# Shaping a nanobody against a MerR family regulator

The target is a MerR family transcriptional regulator from Gammaproteobacteria, possibly a single domain of it: MTKQQLSGLLLDDECYLTLNELCQACMTQTEWVIELVEEGILEPAGSEVDNWRFSGPSLSRARTVHHLQHDLGVNMAGAALALDLMEEIKLMRERLSMLERHY

The starting binder is a 120-residue nanobody: EVQLVESGGGLVQPGGSLRLSCAASGFTISSYSMAWFRQAPGKEREFVAESTSVGYEFYGASVVGRFTMSRDDSKNTVYLQMNSLRAEDTAVYYCAAAKLPLFLDDWDYWGQGTLVTVSS

Predicted complex (target, then binder):
């Protein structure tokens, strides 16, 4: 079975980062990233922690949760909800912008 | 008037190092998230690094372990130390600032950029 992998460091991978690489990119501990996965905020490829692979959007989502927690004092569950809502708002804004340019 | 002025770009060989500076005026960086982005010809702008106002750092996947961002609040300046440079690091590097950049496109102020060319 061939996994589709996003290559950020390797041409044949669909995923950009291992767990350790994501922790380095966010300057954080593995426990926090594991919590993000357990909360459903991050959905890495791979069946086990040792072979998790995180896509480029994973870094962006982790960064956003960090800002919600540390800049706004939102707990993890609230950050997950806020992230989902903010991403929906951004999609709606992009859709509106496309409609204005096409007309 | 808010300005971000990047400097330190130039031509460097693969494996070399370069340090970029971004001097801010019109605001105090201590209460802002500061970031570096880059854009290679024909490509979309790419996140490189961020230093938050509370001392946290984020790095893009393609530069982690090689680039280090720092800030000097007394000089109102941020830096990007680029080590182990590769041809794919060739781009115009932009400094950006925002108070609460929840998404990577949520930046209020941008510099005009400094060109970095990595070529043998």
């Amino acid at each position: 079975m061939t996994k589709q992998q996003l290559s950020g460091l390797l041409l044949d991978d669909e995923c950009y980062l291992t767990l350790n690489e994501l922790c380095q990119a966010c300057m954080t501990q593995t426990e926090w990233v594991i919590e993000l996965v357990e909360e459903g905020i991050l959905e890495p490829a791979g069946s086990e922690v040792d072979n998790w692979r995180f896509s480029g959007p994973s870094l962006s989502r982790a960064r956003t949760v960090h800002h919600l927690q540390h800049d706004l004092g939102v707990n993890m569950a609230g950050a997950a909800l806020a992230l989902d809502l903010m991403e929906e708002i951004k999609l709606m804004r992009e859709r509106l912008s496309m409609l204005e340019r096409h007309y | 008037e808010v300005q971000l002025v990047e400097s330190g770009g130039g031509l460097v060989q693969p494996g070399g190092s370069l340090r970029l500076s971004c001097a801010a005026s019109g605001f105090t960086i201590s209460s802002y998230s500061m970031a570096w982005f880059r854009q290679a010809p024909g490509k979309e702008r790419e996140f490189v690094a961020e230093s938050t106002s509370v001392g946290y750092e984020f790095y893009g996947a393609s530069v982690v372990g090689r680039f280090t961002m720092s800030r000097d609040d007394s000089k109102n300046t941020v830096y990007l130390q680029m080590n182990s440079l590769r041809a794919e690091d060739t781009a115009v590097y932009y400094c950006a600032a925002a108070k609460l950049p929840l998404f990577l496109d949520d930046w209020d102020y941008w510099g005009q950029g400094t060109l970095v060319t990595v070529s043998s």

The site is mostly helical, taking in the target's Gln24 to Met27, Leu59 to Leu72, and Met86 to Lys90. The nanobody reaches it chiefly through its CDR2 and CDR3 loops, numbered here sequentially rather than by an antibody scheme. All structures and binding outcomes are computational estimates, and none has been measured.

Each mutant is compared with the baseline, the best design so far. Substitutions are always in the nanobody.

## Glutamate 57 to leucine

Glu57 in CDR2 only grazes the target's Ala25, Cys26 and Met27. What does leucine do here?

Predicted affinity holds steady, and the baseline stays. Leucine rests against target Met27, but this greasy pairing seems to add little.

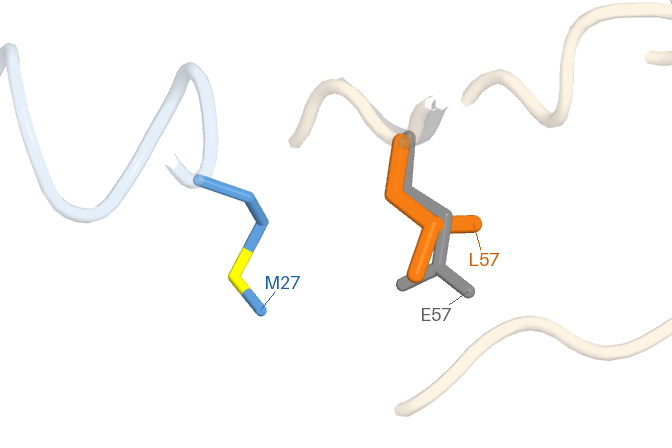
Glutamate 57 to leucine beside Met27, with the old side chain gray, the new one orange and the target blue. Each close-up shows one of several predicted models, with close polar atoms joined by dashes; a bond that most other predictions lack is treated as absent in the text.

## Threonine 52 to asparagine, phenylalanine 103 to valine

Thr52 in CDR2 leans on target His67, and Phe103 in CDR3 on target Met86 and Glu87. What happens when both change?

Computed binding goes down sharply. Asn52 still meets His67, but Val103 hardly reaches target Arg63 and Met86, and the nanobody's Asp105 loses its salt bridge to target Lys90. Either substitution could be responsible.

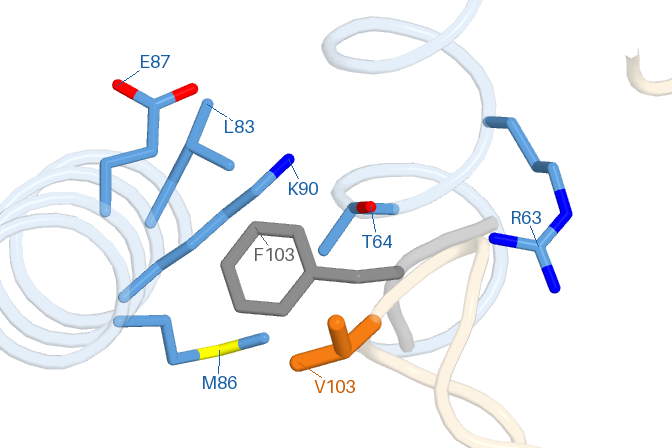
Phenylalanine 103 to valine, near target Met86, Glu87 and Lys90.

## Phenylalanine 58 to glycine, leucine 100 to threonine

Phe58 in CDR2 sits against target Cys26, Arg63 and His66, while Leu100 in CDR3 covers target Asp71 and Leu72. How do glycine and threonine fare?

Predicted affinity falls steeply, and the mutant cannot be placed reliably. Glycine removes the whole ring and threonine offers less hydrophobic surface, so both loops may lose their grip.

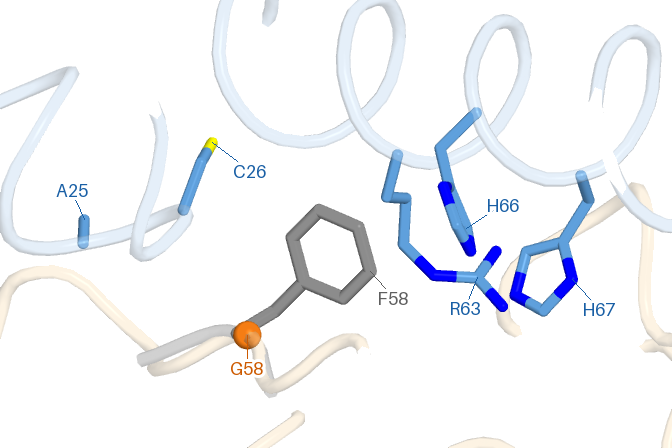
Phenylalanine 58 to glycine, near target Cys26, Arg63 and His66.

## Leucine 100 to alanine, phenylalanine 103 to leucine

Leu100 touches target Asp71 and Leu72, and Phe103 touches target Met86 and Glu87. What do smaller hydrophobic residues do?

Computed binding goes down. Ala100 keeps only Asp71, and Leu103 only Met86. Reduced coverage may contribute, though the substitutions cannot be separated.

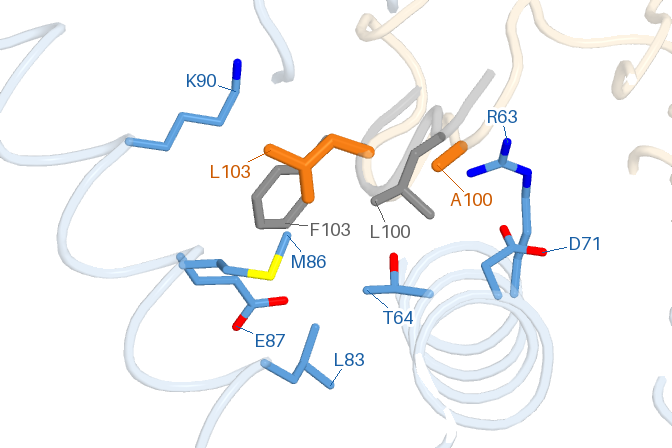
Leucine 100 to alanine and phenylalanine 103 to leucine, near target Asp71 and Met86.

## Phenylalanine 58 to methionine, leucine 102 to glutamate

Phe58 meets target Cys26, Arg63 and His66. Leu102 in CDR3 nestles among target His67, Leu68 and Met86, its backbone hydrogen-bonded to target Thr64. What follows from methionine and glutamate?

The fall in predicted affinity is large, and the binding geometry becomes uncertain. Burying a charge beside leucine and methionine is probably costly, and losing the ring may add to that.

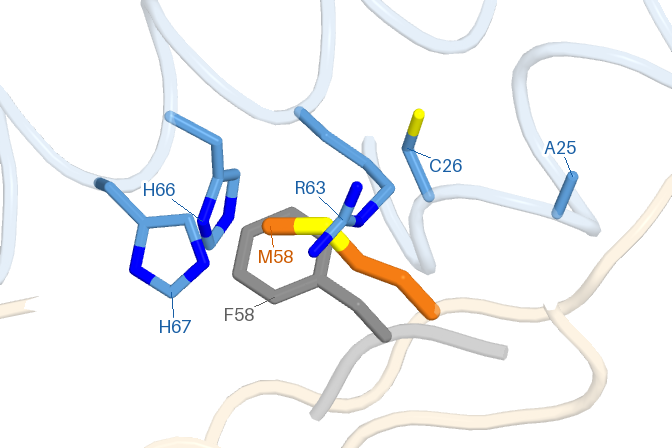
Phenylalanine 58 to methionine, near target Cys26, Arg63 and His66.

## Glutamate 57 to leucine, leucine 104 to proline

Glu57 skims target Ala25 to Met27, and Leu104 in CDR3 lies along target Arg63. What comes of replacing both?

Computed binding is about the same, so neither is kept. Leu57 meets Met27, while Pro104 merely brushes target Ser60. The nanobody's Phe103 leaves target Glu87 and its Asp105 leaves target Lys90, suggesting those contacts are dispensable.

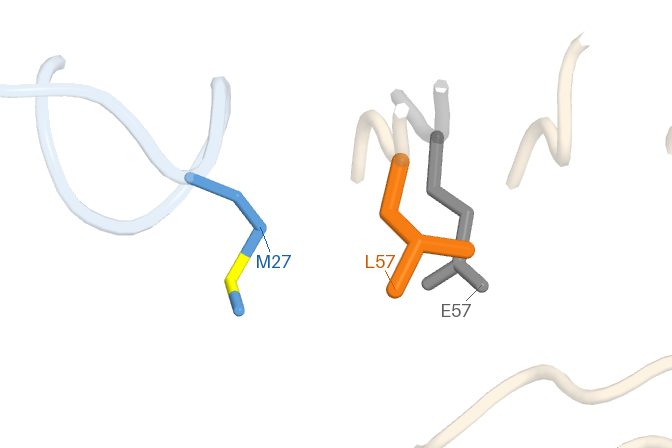
Glutamate 57 to leucine, beside target Met27.

## Proline 101 to valine, phenylalanine 103 to tyrosine

Pro101 in CDR3 rests on target His67 and hydrogen-bonds through its backbone to target Arg63. Phe103 meets target Met86 and Glu87. How does this pair of substitutions do?

Predicted affinity falls. Val101 keeps the hydrogen bond but loses His67. Tyr103 touches Met86 and target Lys90 and bonds to the Met86 backbone, while the nanobody's Leu102 gains a backbone bond to Arg63. Losing proline's fit and rigidity may outweigh these additions.

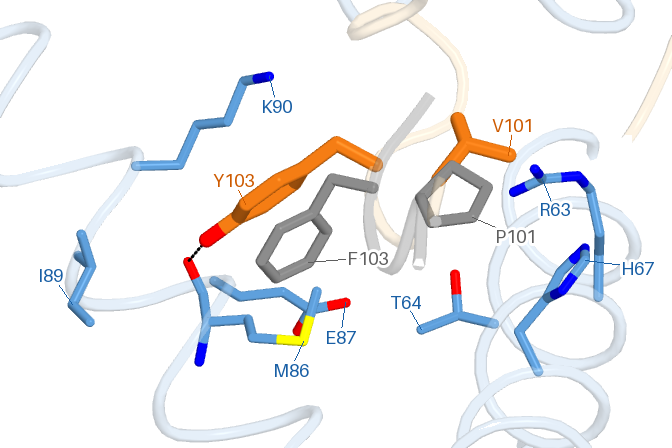
Proline 101 to valine and phenylalanine 103 to tyrosine, near target His67, Met86 and Lys90.

## Phenylalanine 58 to leucine, leucine 102 to lysine

Phe58 lies against target Cys26, Arg63 and His66, and Leu102 against target His67, Leu68 and Met86. What about leucine and lysine?

Computed binding goes far down, with no dependable docked arrangement. The pocket around 102 may dislike either charge, although Phe58 is again replaced too.

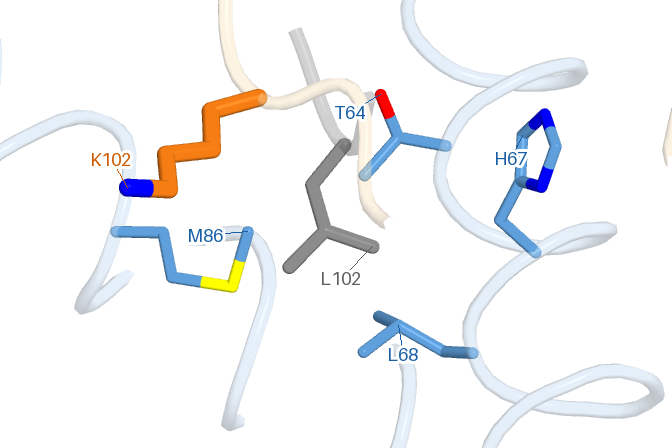
Leucine 102 to lysine, overlaid on the baseline's pose near target His67, Leu68 and Met86.

## Tyrosine 56 to phenylalanine, proline 101 to glutamate

Tyr56 in CDR2 touches target His66 and His70, and Pro101 engages target Arg63 and His67. What is the effect of changing them together?

Predicted affinity falls heavily, leaving the nanobody's position unclear. Phenylalanine removes only a hydroxyl, so trading a rigid proline for a flexible acid is the likelier cause.

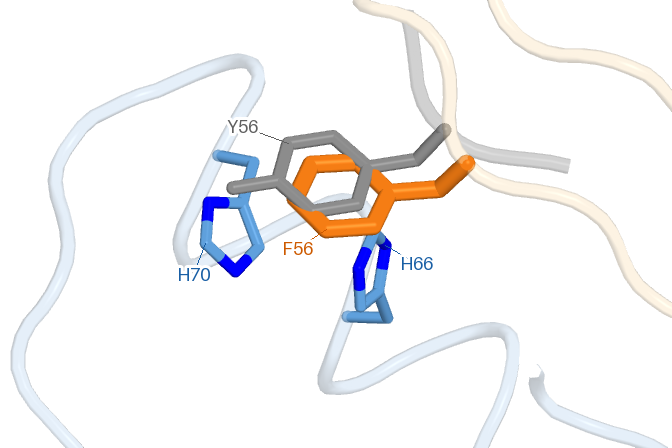
Tyrosine 56 to phenylalanine, near target His66 and His70.

## Phenylalanine 58 to threonine, leucine 102 to tyrosine

Phe58 spans target Cys26, Arg63 and His66, while Leu102 fills the space by target His67, Leu68 and Met86. What if the first shrinks and the second grows?

Down goes computed binding. Thr58 retains only Cys26. Tyr102 keeps leucine's contacts and also presses against target Thr64, but the nanobody's Leu100 loses target Leu72. The pocket seems able to hold an uncharged ring, so the missing bulk at 58 may matter more.

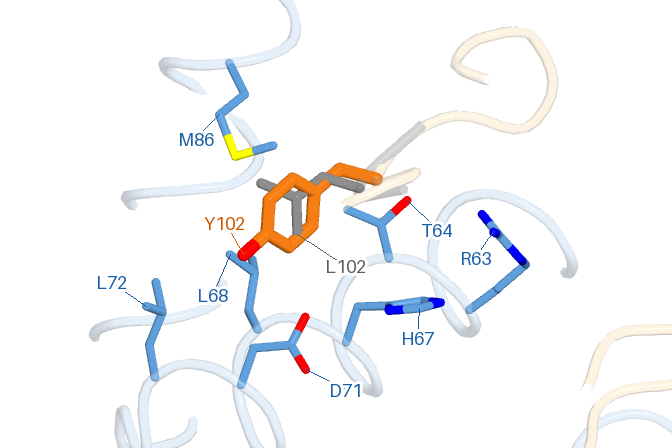
Leucine 102 to tyrosine, among target Thr64, His67, Leu68 and Met86.

## Valine 54 to aspartate

Val54 in CDR2 makes no consistent contact with the target. What does an acid do there?

Predicted affinity rises, and this mutant becomes the baseline. Asp54 lies close to target Asp71, where like charges should repel, so the contacts do not explain the gain.

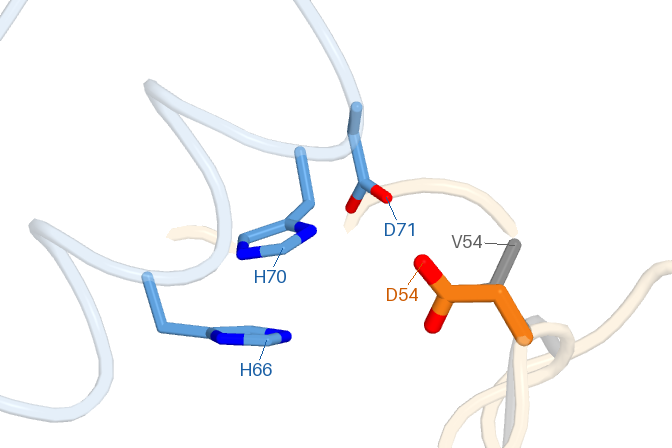
Valine 54 to aspartate, near target His66, His70 and Asp71.

## Glutamate 50 to tyrosine, leucine 102 to aspartate

Glu50 in CDR2 forms a salt bridge with target Arg63 and a hydrogen bond with target His67. Leu102 sits among target His67, Leu68 and Met86. How do tyrosine and aspartate compare?

Computed binding goes down greatly, and no trustworthy complex emerges. The mutant both removes Arg63's charged partner and puts an acid in a largely hydrophobic pocket. Either could be damaging.

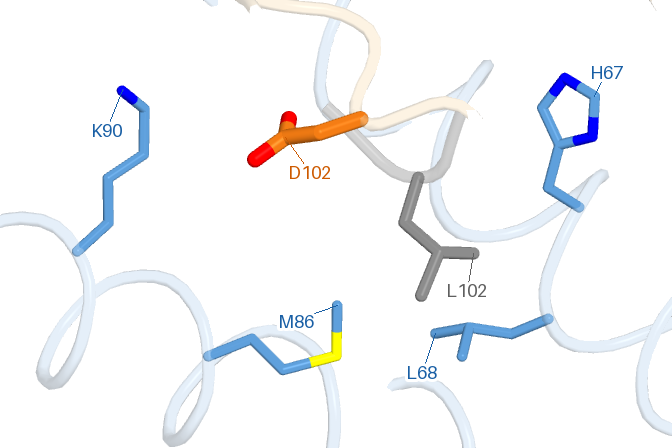
Leucine 102 to aspartate, overlaid on the baseline's pose near target His67, Leu68 and Met86.

## Tyrosine 59 to isoleucine, phenylalanine 103 to threonine

Tyr59 in CDR2 touches target Met27 and shares a backbone hydrogen bond with target Ala25. Phe103 now meets target Met86, Glu87 and Lys90. What happens without these rings?

Predicted affinity scarcely moves, and the baseline stands. Ile59 loses Met27 but keeps the backbone bond, which needs no particular side chain. Thr103 makes only faint contact, while the nanobody's framework Phe47 reaches target Leu59. Neither replaced ring appears essential.

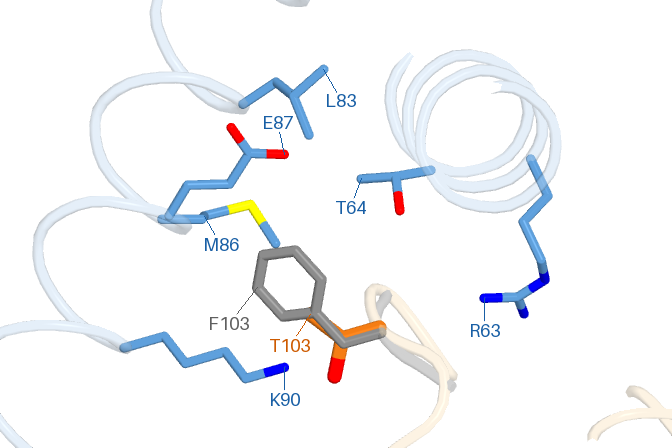
Phenylalanine 103 to threonine, near target Arg63, Thr64 and Met86.

## Glutamate 57 to tyrosine, phenylalanine 103 to tyrosine

Glu57 now rests on target Met27, and Phe103 on target Met86, Glu87 and Lys90. What do two tyrosines do?

Computed binding goes up, and both join the baseline. Tyr57 stays on Met27, while Tyr103 touches Met86 and Lys90 and hydrogen-bonds to the Met86 backbone. The nanobody's Phe47 also meets target Leu59, and its Asp54 bonds to target His70. The added hydrogen bonds may help, but neither substitution can be credited alone.

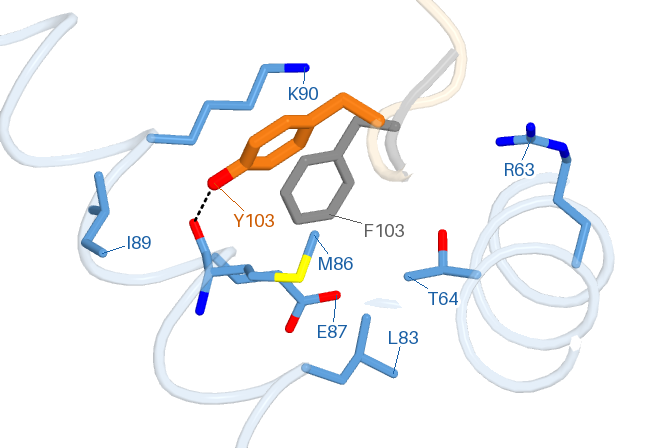
Phenylalanine 103 to tyrosine, near target Met86 and Lys90.

## Phenylalanine 58 to tyrosine

Phe58 fits against target Cys26, Arg63 and His66. What difference does a hydroxyl make?

Predicted affinity falls. Tyr58 keeps those neighbors and adds target Leu59, and the nanobody's Asp54 gains a bond to His66. The contacts do not account for the loss, though the hydroxyl may be buried without a partner.

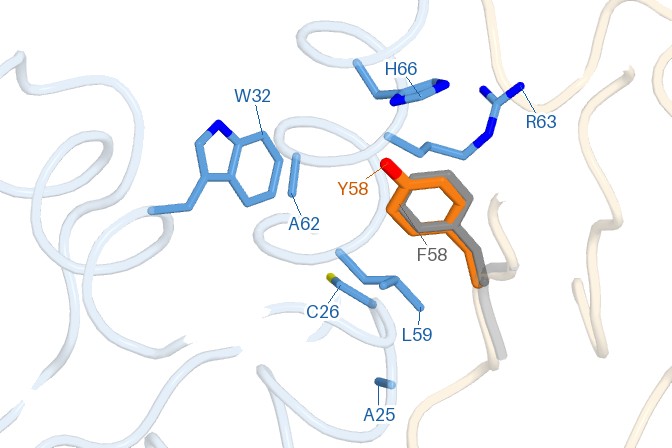
Phenylalanine 58 to tyrosine, among target Cys26, Leu59, Arg63 and His66.

## Serine 53 to arginine, tyrosine 56 to histidine

Ser53 in CDR2 has no lasting target contact, while Tyr56 lies on target His66 and His70. What do arginine and histidine bring?

Predicted affinity rises, and both are carried forward. Arg53 lies against target Asp71 in a salt bridge, possibly offsetting the repulsion from the nanobody's Asp54. His56 hydrogen-bonds to the backbone of target Cys26 and touches target Met27 and His66. Asp54 now bonds to His66 instead of His70, which it still touches. Either substitution, or both, may drive the gain.

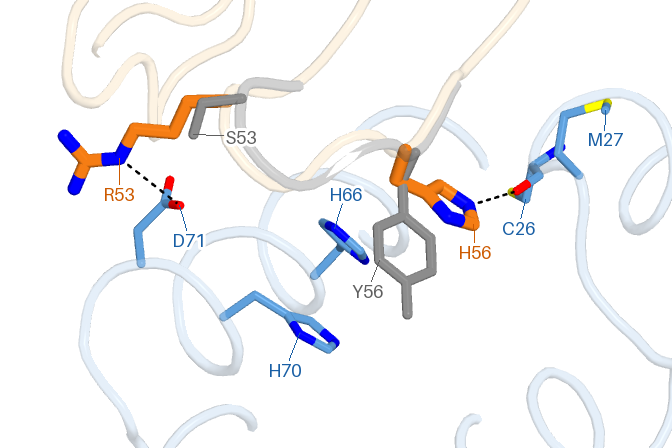
Serine 53 to arginine and tyrosine 56 to histidine, near target Cys26, His66 and Asp71.

## Histidine 56 to methionine

His56 bonds to the backbone of target Cys26 and touches target Met27 and His66. How does methionine compare?

Computed binding goes down, so histidine stays. Met56 contacts target Cys26, Thr28, Trp32 and His66 but loses the hydrogen bond, which may be worth more than the wider contact. Elsewhere, the nanobody's Ala61 and Asp105 lose target Leu17 and Lys90, respectively.

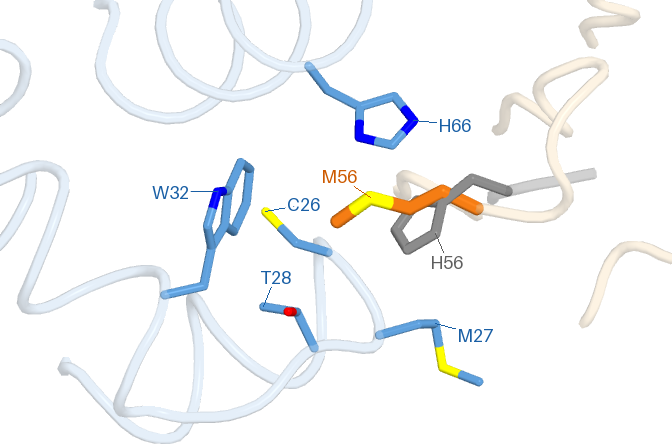
Histidine 56 to methionine, among target Cys26, Thr28, Trp32 and His66.

## Leucine 100 to serine, tyrosine 103 to threonine

Leu100 covers target Asp71 and Leu72, and Tyr103 engages target Met86 and Lys90. What do small polar residues do here?

Predicted affinity is essentially level, and the baseline remains. Ser100 hydrogen-bonds to Asp71, perhaps making up for lost hydrophobic contact. Thr103 only grazes the target, and the nanobody's Asp105 parts from Lys90.

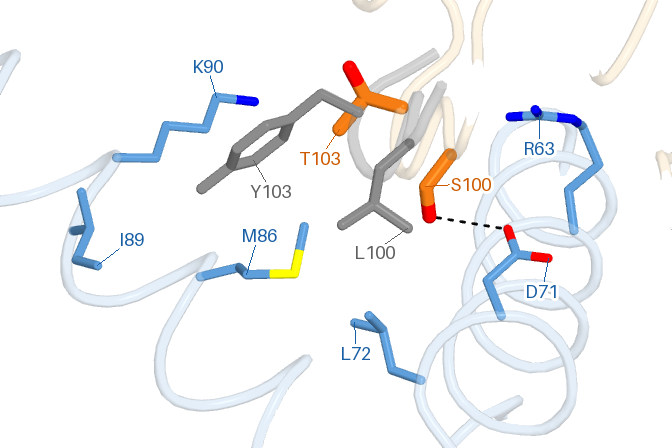
Leucine 100 to serine and tyrosine 103 to threonine, near target Asp71 and Met86.

## Tyrosine 103 to aspartate, leucine 104 to isoleucine

Tyr103 touches target Met86 and Lys90 and bonds to the Met86 backbone, while Leu104 lies along target Arg63. How do aspartate and isoleucine fare?

Computed binding shows no real change, and neither is adopted. Asp103 takes over the Lys90 salt bridge from the nanobody's Asp105, probably an even exchange. Ile104 meets target Ser60 and Arg63, and the nanobody's Arg53 lies less snugly against target Asp71.

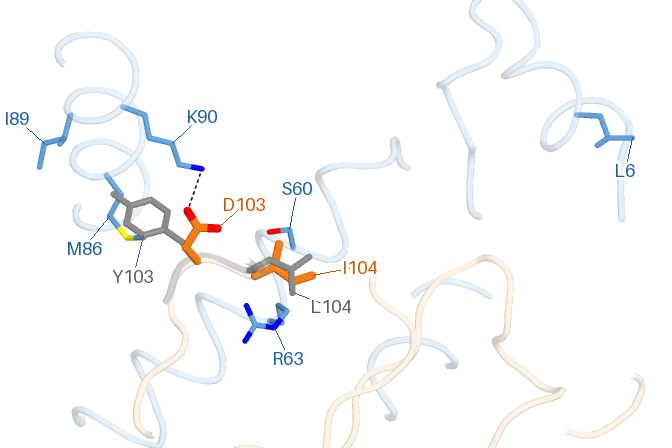
Tyrosine 103 to aspartate and leucine 104 to isoleucine, near target Ser60, Arg63 and Lys90.

## The resulting design

The best design carries Arg53, Asp54, His56, Tyr57 and Tyr103. Its predicted affinity is far above the starting nanobody's, and its interface is modelled with confidence.

Its sequence is: EVQLVESGGGLVQPGGSLRLSCAASGFTISSYSMAWFRQAPGKEREFVAESTRDGHYFYGASVVGRFTMSRDDSKNTVYLQMNSLRAEDTAVYYCAAAKLPLYLDDWDYWGQGTLVTVSS

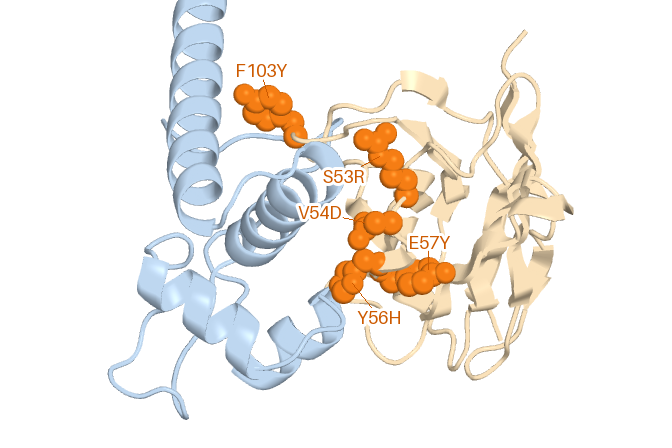
The final complex, with the target pale blue, the nanobody pale orange and the substituted side chains as orange spheres.

## What the target wants

The predictions favor a core built around the target's Arg63 to Leu68: phenylalanine at nanobody position 58, an acid at 50, proline at 101 and leucine at 102. Every mutant that alters one of these has lower computed binding, though only position 58 is tested alone.

Around that core they favor polar CDR2 residues: Arg53 facing target Asp71, Asp54 beside target His66 and His70, and His56 bonding to the backbone of target Cys26. Tyrosines at 57 and 103 are favored as a pair, although these positions, like 59 and 104, can accept quite different side chains. Position 100 appears to suit leucine or a serine that bonds to Asp71.

The predictions argue against charge at 101 or 102, a smaller or hydroxyl-bearing side chain at 58, and giving up the hydrogen bond at 56 for broader hydrophobic contact.